Interviewer: The target is a DUF3168 domain-containing protein from Accumulibacter sp.

Target sequence: MATFDDPVALFDDPREWFDGGVAGLLQDVLAPLAPLAVGGLWNLRAAQNTPAPYIVWQRIVAVVNNSTTGASNLQNVRVQIDAYAPDALTAATLGESIQIAMAESAINNVCLSAQDFFEDDTHLYRVSQDFSLWLT

Starting minibinder: SADFLFDVSDEQVERVIYRAALGLGGRPDKRLSRRQANRIVRLTRELRRRIRENPGDAWARTTYLNLMILLLRTFFGARTPAEMRRVVDQ

Predicted structure:
Amino acid sequence: MATFDDPVALFDDPREWFDGGVAGLLQDVLAPLAPLAVGGLWNLRAAQNTPAPYIVWQRIVAVVNNSTTGASNLQNVRVQIDAYAPDALTAATLGESIQIAMAESAINNVCLSAQDFFEDDTHLYRVSQDFSLWLT
Amino acid sequence: SADFLFDVSDEQVERVIYRAALGLGGRPDKRLSRRQANRIVRLTRELRRRIRENPGDAWARTTYLNLMILLLRTFFGARTPAEMRRVVDQ
């Protein structure tokens, strides 16, 4: 005679994230970055003809080790945030602006790395930064 | 508008950045690292040089303006152009 609530009931909550909910939560968390660039903030890829500069983010999916079962690491999300701009100076400047804005975020985060690229196909400079976020 | 930020001196801009690194903006626990401040000084010098050479460079102008507004808001709590001007004039 078990009377305990099944954890499955939490997944029936309208706020469940299984159908892209983590991406939606991340979009909300990252939304303050959108005004930093005229082209705005995009998940995975910008729409065709988006004016540069613009910002693209993506979640970095890693294999989750469940050996602890405490799920403490399930709150930690890695996100790549890319600044695209027509020249290196504006891309680098946008990258620094992203770091400043992320430091002001209510969500604890740390920038783990920054790398500079040039995209031959679009002729855009890209500053790619990895962030670790702790979602609550 | 915050367009006055195009007319302030390089020394005023650099002073704002270094004040943010020294924690002199009145925001608890809000400061740039020294390394980040040095990078931002170099970036703003180059942006401002490009703007002087070509005032129609919309990308340089917008990028510079957005960075300066972000700095003033984040580290000094300045929300309006008048507040931002007061910070820069200190």
């Amino acid at each position: 005679m078990a009377t305990f609530d099944d954890p499955v009931a939490l997944f029936d909550d309208p706020r469940e994230w299984f159908d892209g909910g983590v991406a939606g939560l991340l979009q909300d968390v990252l939304a303050p970055l959108a005004p930093l660039a005229v082209g705005g903030l995009w998940n995975l890829r910008a729409a065709q003809n988006t004016p540069a500069p613009y910002i693209v983010w993506q979640r970095i999916v890693a294999v989750v080790n469940n050996s602890t079962t405490g799920a403490s690491n399930l709150q930690n999300v890695r996100v790549q945030i890319d600044a695209y701009a027509p020249d290196a100076l504006t891309a680098a400047t946008l990258g620094e602006s992203i770091q400043i804005a992320m430091a002001e975020s209510a969500i604890n985060n740390v920038c783990l790395s920054a790398q500079d690229f040039f995209e031959d196909d679009t002729h855009l400079y890209r500053v790619s930064q990895d962030f670790s976020l702790w979602l609550t | 508008s915050a367009d006055f930020l195009f007319d302030v001196s390089d020394e005023q801009v650099e002073r704002v950045i270094y004040r943010a690194a020294l924690g002199l903006g009145g925001r608890p626990d809000k400061r740039l690292s020294r390394r980040q401040a040095n990078r931002i000084v170099r970036l703003t010098r180059e942006l401002r040089r490009r703007i002087r050479e070509n005032p129609g460079d919309a990308w340089a102008r917008t990028t510079y303006l957005n960075l300066m507004i972000l700095l003033l808001r984040t580290f000094f709590g300045a929300r309006t152009p008048a507040e931002m001007r007061r910070v820069v004039d200190q």

Designer: All structures and outcomes here are computed predictions, with no binding measurements behind them.

Interviewer: What does L70F, in the binder's fourth helix, do?

Designer: Predicted binding is much weaker. The leucine rests against the target's S97 and I100, and with phenylalanine the model finds no reliable placement for the binder. Both are hydrophobic, so the likely problem is fitting a broad, rigid ring there. The starting design remains the parent, the one we build on.

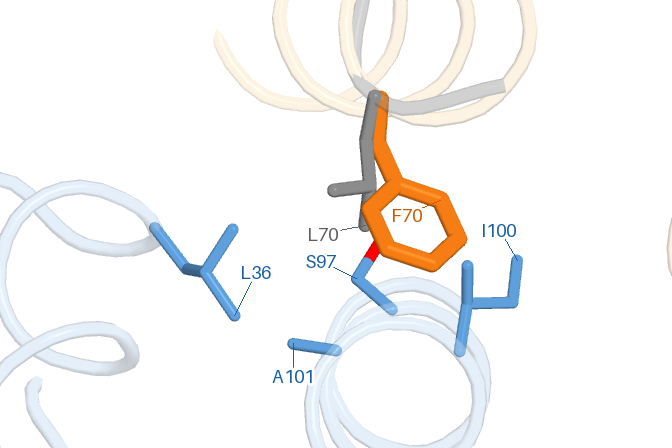
L70F overlaid on the parent's pose near target L36, S97, I100 and A101, with the old side chain gray, the new one orange and target residues blue. Only one of the repeated predictions is pictured each time, with dashes for its possible hydrogen bonds; the text goes by what most predictions agree on, which may be fewer bonds.

Interviewer: And Q36R, in the third helix?

Designer: That candidate comes out ahead in the prediction. Glutamine hydrogen-bonds to the target's E96. Arginine makes that a salt bridge and also lies along target Q99, hydrogen-bonding to it. Elsewhere, binder L70 gains contact with target L36, while binder L32 leaves target I100. A long, positive side chain seems well suited to this acidic spot, and Q36R becomes the parent.

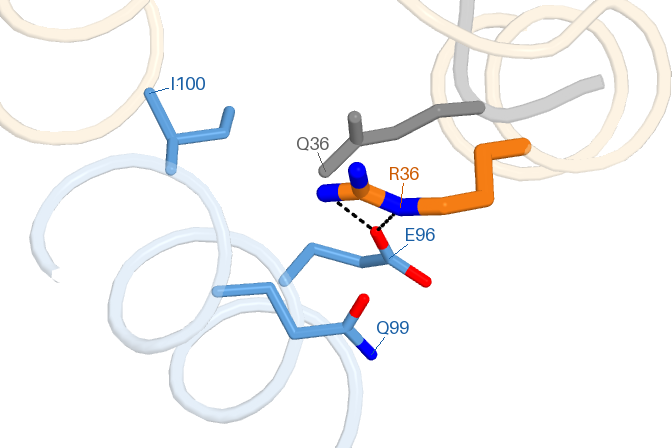
Q36R with target residues E96, Q99 and I100.

Interviewer: How does F75L fare in the fourth helix?

Designer: It is expected to hurt. Phenylalanine reaches the target's I100, whereas the smaller leucine makes no lasting contact with the target. Binder L71 loses I100 too. Around target E104, the binder's R27 gives up a salt bridge, while its R73 forms one and its T74 adds a hydrogen bond. Those gains apparently don't repay the lost cover over I100, so F75 stays.

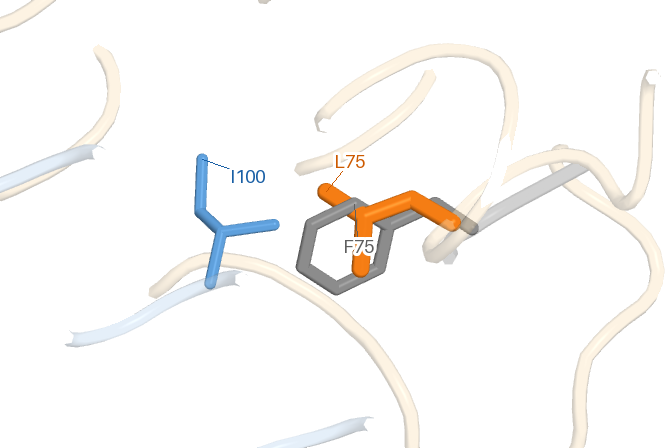
F75L with target residue I100.

Interviewer: What about N66S, in the same helix?

Designer: It falls far behind in the prediction, with no dependable model of the complex. In the parent, the asparagine only grazes the target's P35 and L36, so its contacts hardly explain a loss this large. Serine may be too short to reach that stretch of the target, but that is a guess.

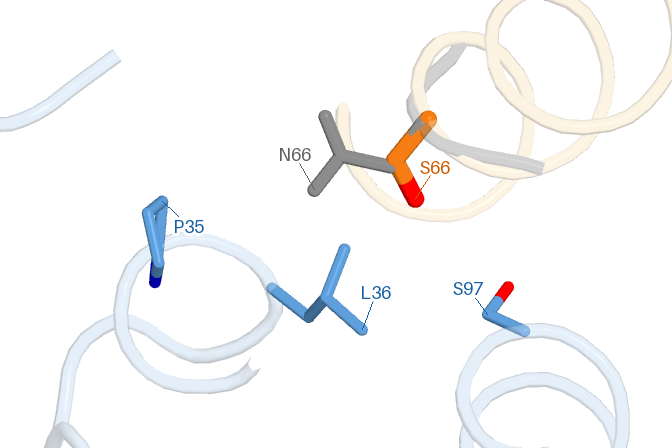
N66S overlaid on the parent's pose near target P35, L36 and S97.

Interviewer: Next door is L67F. What happens there?

Designer: Predicted binding drops sharply. The leucine sits against the target's T93, in the middle of the helix the binder covers. With phenylalanine the binder has no convincing position, so there are no new contacts to read. I infer that this central spot has little room for an aromatic ring.

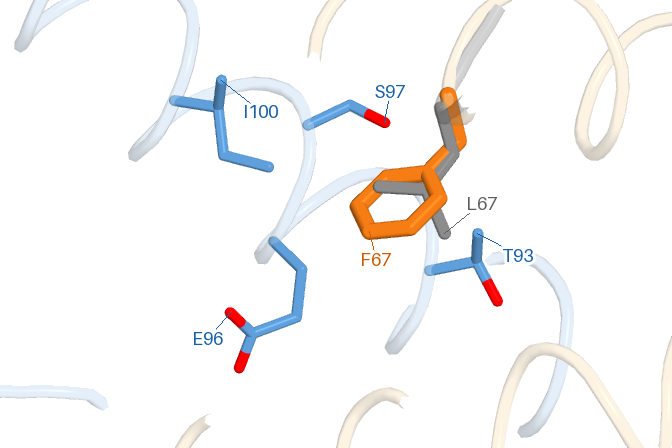
L67F overlaid on the parent's pose near target T93, E96, S97 and I100.

Interviewer: Back in the third helix, what does I40N do?

Designer: It is expected to hurt badly. Isoleucine leans on the target's E96, and with asparagine the docking becomes uncertain. A polar group might seem a natural neighbor for glutamate, but glutamate also has a nonpolar stem. Asparagine probably covers that stem poorly, and it is less favorable in a helix as well.

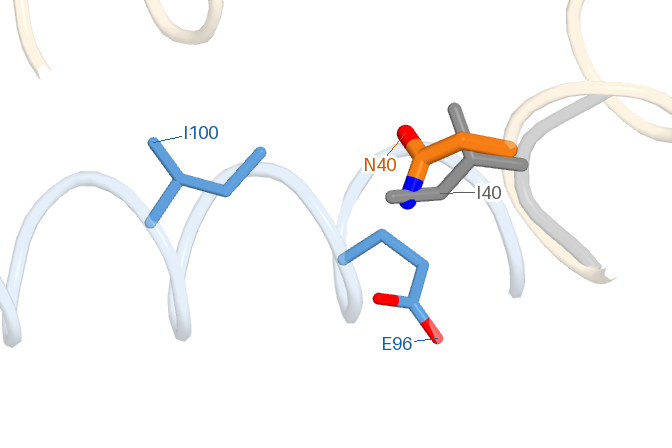
I40N overlaid on the parent's pose near target E96 and I100.

Interviewer: And L47F, further along that helix?

Designer: The prediction puts it behind the parent. Leucine touches the target's L89 and T93. Phenylalanine keeps both and adds T90, while binder N66 settles against target L36. The contacts therefore don't explain the decline. The ring may fit less comfortably, and touching more of the target is no guarantee of a better design.

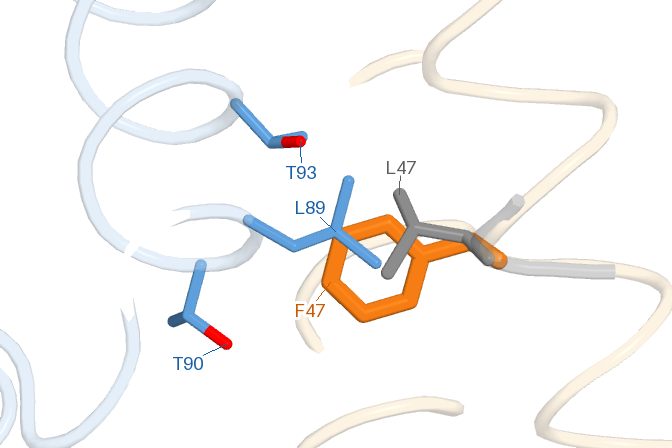
L47F with target residues L89, T90 and T93.

Interviewer: What comes of R36Y on the binder?

Designer: Much weaker predicted binding, and no trustworthy arrangement of the two proteins. Tyrosine can donate a hydrogen bond, but it cannot replace arginine's salt bridge to the target's E96, and its stiff ring may struggle to follow target Q99. Since neutral glutamine is tolerated here, shape probably matters alongside charge. The parent keeps R36.

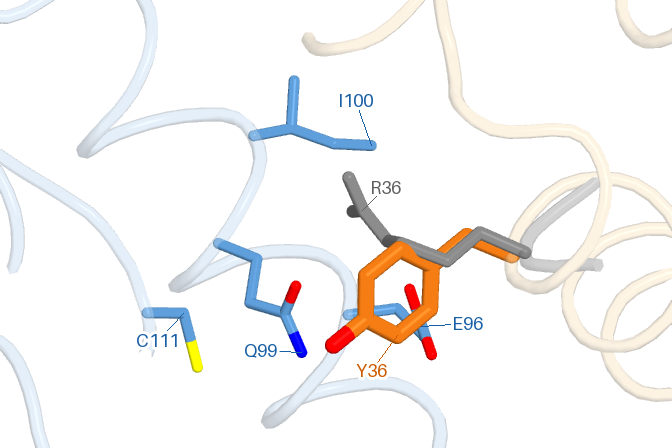
R36Y overlaid on the parent's pose near target E96, Q99, I100 and C111.

Interviewer: How about E46Y, also in the third helix?

Designer: This one comes out well behind in the prediction. Like the glutamate, tyrosine touches the target's L89, and it adds a hydrogen bond to target D87. Binder T74 also gains one to target E104, but binder L47 loses its hold on L89. The ring may displace a useful neighbor, though the contacts alone don't account for so large a setback.

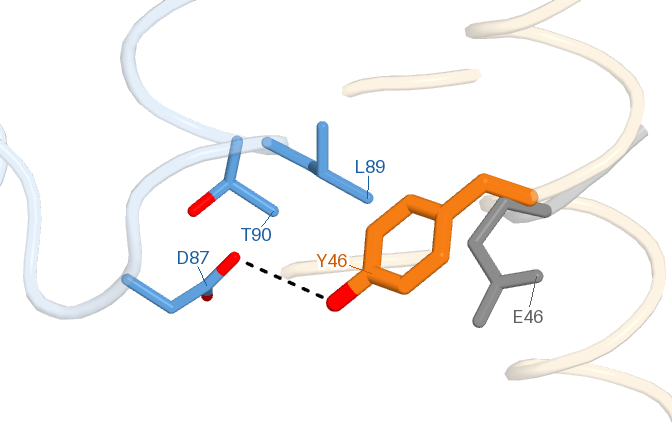
E46Y with target residues D87, L89 and T90.

Interviewer: What does the binder make of L70A?

Designer: Predicted binding is weaker. In the current parent, L70 spans the target's L36, S97, I100 and A101, and alanine retains only I100. Nearby, binder N66 touches target L36 and hydrogen-bonds to the backbone of target P35, and binder L67 reaches S97. Even so, a lone methyl group seems to leave this pocket underfilled.

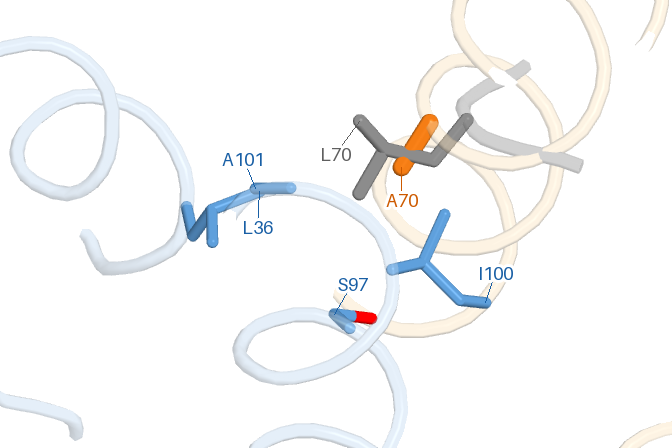
L70A with target residues L36, S97, I100 and A101.

Interviewer: And R39L, in the third helix?

Designer: The substitution is expected to hurt a great deal. R39 forms a salt bridge with the target's E96, alongside the binder's R36. Leucine is shorter and uncharged, and with it the model cannot settle on a bound arrangement. That suggests R36 alone is not enough to satisfy this acidic site.

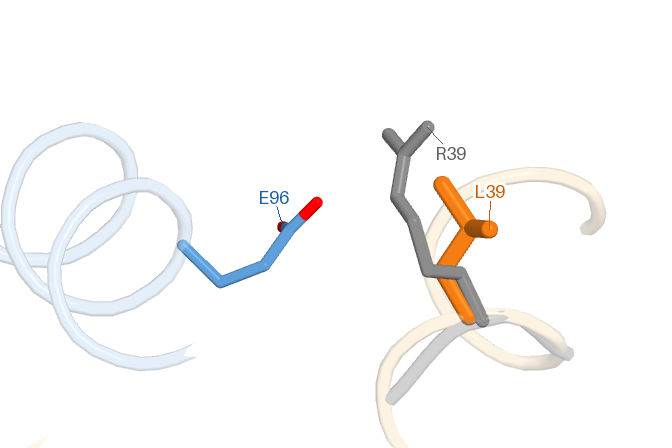
R39L overlaid on the parent's pose near target E96.

Interviewer: How does L70R compare with the parent?

Designer: It trails in the prediction. Arginine keeps the target's I100 and A101 but loses leucine's contacts with target L36 and S97, while binder L67 picks up target E96. Its charged tip is probably a poor match for a largely nonpolar pocket. Taken with phenylalanine and alanine, this points to a need for a medium-sized aliphatic side chain.

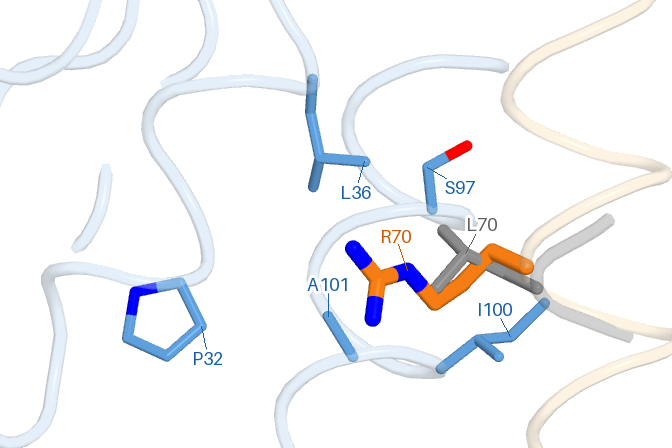
L70R with target residues P32, L36, S97, I100 and A101.

Interviewer: What is the outcome for L43W, in the third helix?

Designer: Predicted binding is far weaker. Leucine nestles against the target's L89 and A92, and the tryptophan candidate yields no credible complex. Alanine's small side chain lets a partner come close to the target helix, so a bulky double ring here plausibly props the two surfaces apart.

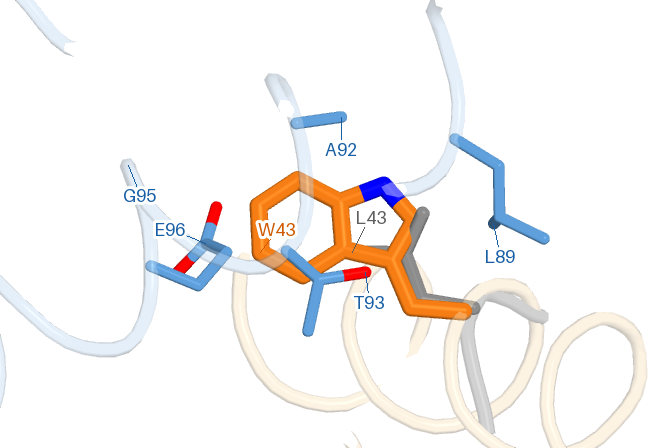
L43W overlaid on the parent's pose near target L89, A92, T93, G95 and E96.

Interviewer: And W59I, in the fourth helix?

Designer: It is expected to help. In the parent, tryptophan lies against the target's V38 and P53. Isoleucine keeps P53 and trades V38 for T90, on the target's central helix, and binder T74 gains a hydrogen bond to target E104. The compact, branched side chain may let the binder seat better along that helix. Q36R/W59I is now the parent.

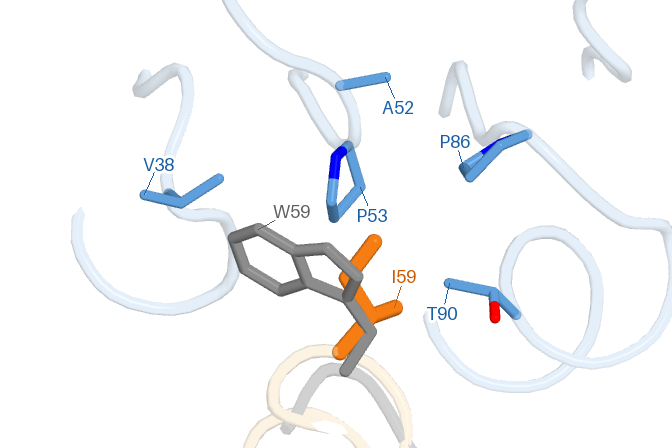
W59I with target residues V38, A52, P53, P86 and T90.

Interviewer: What does R50Q do in the third helix?

Designer: Predicted binding is essentially unchanged. Arginine forms a salt bridge with the target's D87 and touches target L89, and glutamine keeps only the L89 contact. This bridge appears dispensable, perhaps because it lies at the edge of the interface, where water competes for the charges. With nothing gained, R50 stays.

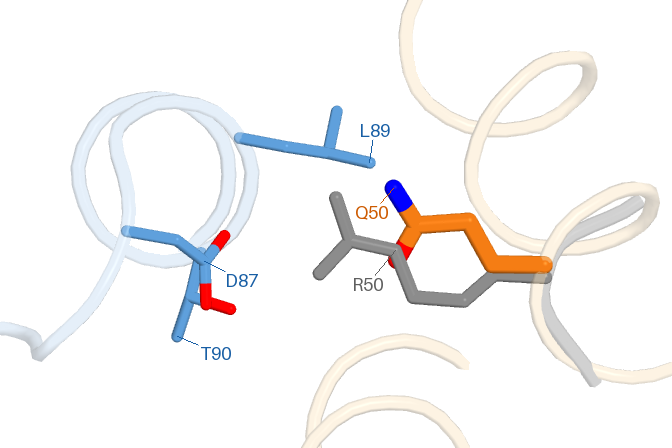
R50Q with target residues D87, L89 and T90.

Interviewer: And N66M, in the fourth helix?

Designer: It comes out about level in the prediction. In this parent, asparagine hydrogen-bonds to the backbone of the target's L36, and methionine rests against that residue instead. Either kind of contact seems to serve, which fits the idea that serine lacks the reach. The substitution is not carried forward.

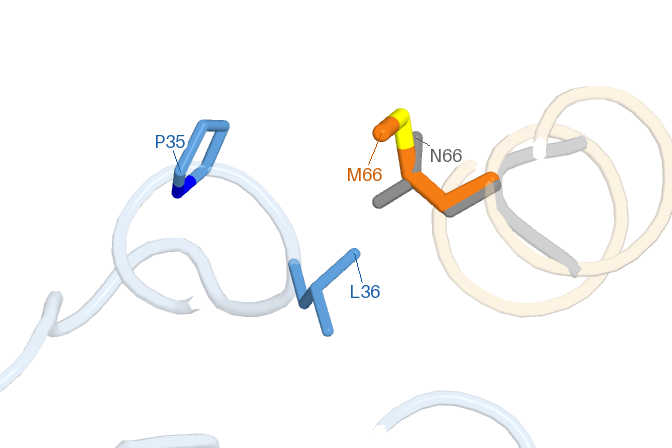
N66M with target residues P35 and L36.

Interviewer: Which design is best overall?

Designer: Q36R/W59I, which comes out far ahead of the starting design in the prediction and has a confidently modelled interface.

Final sequence: SADFLFDVSDEQVERVIYRAALGLGGRPDKRLSRRRANRIVRLTRELRRRIRENPGDAIARTTYLNLMILLLRTFFGARTPAEMRRVVDQ

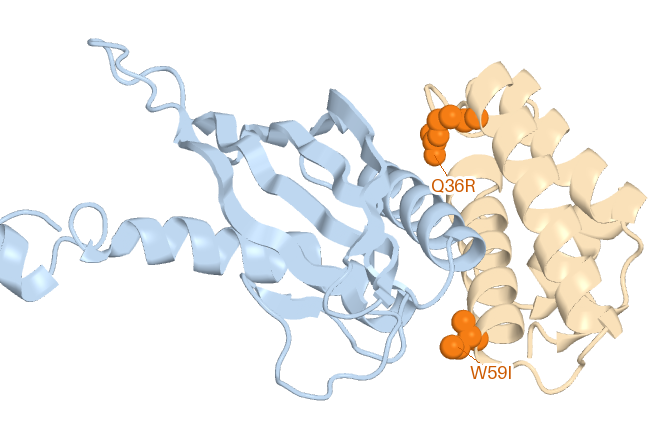
The whole final complex, with the target pale blue, the binder pale orange and the substituted side chains R36 and I59 as orange spheres.

Interviewer: So what does this target want from a binder?

Designer: The predictions favor two helices laid along the target helix that runs from L89 to E104. At target E96, they favor long, positive side chains, the binder's R36 and R39, with its I40 supplying nonpolar contact. Around target L89, A92 and T93, they favor leucines at binder positions 43, 47 and 67, with a compact isoleucine at 59 beside target P53 and T90. Target I100 is best covered by hydrophobic side chains, notably the binder's L70 and its larger F75. There is more freedom at binder position 50, where glutamine serves, and at 66, where methionine does.

They disfavor new aromatic rings at binder positions 36, 43, 46, 47, 67 and 70, smaller side chains at 66, 70 and 75, a polar residue at 40, a charge at 70, and replacing R39 with leucine. Throughout, matching size and chemistry to each site appears to matter more than adding contacts.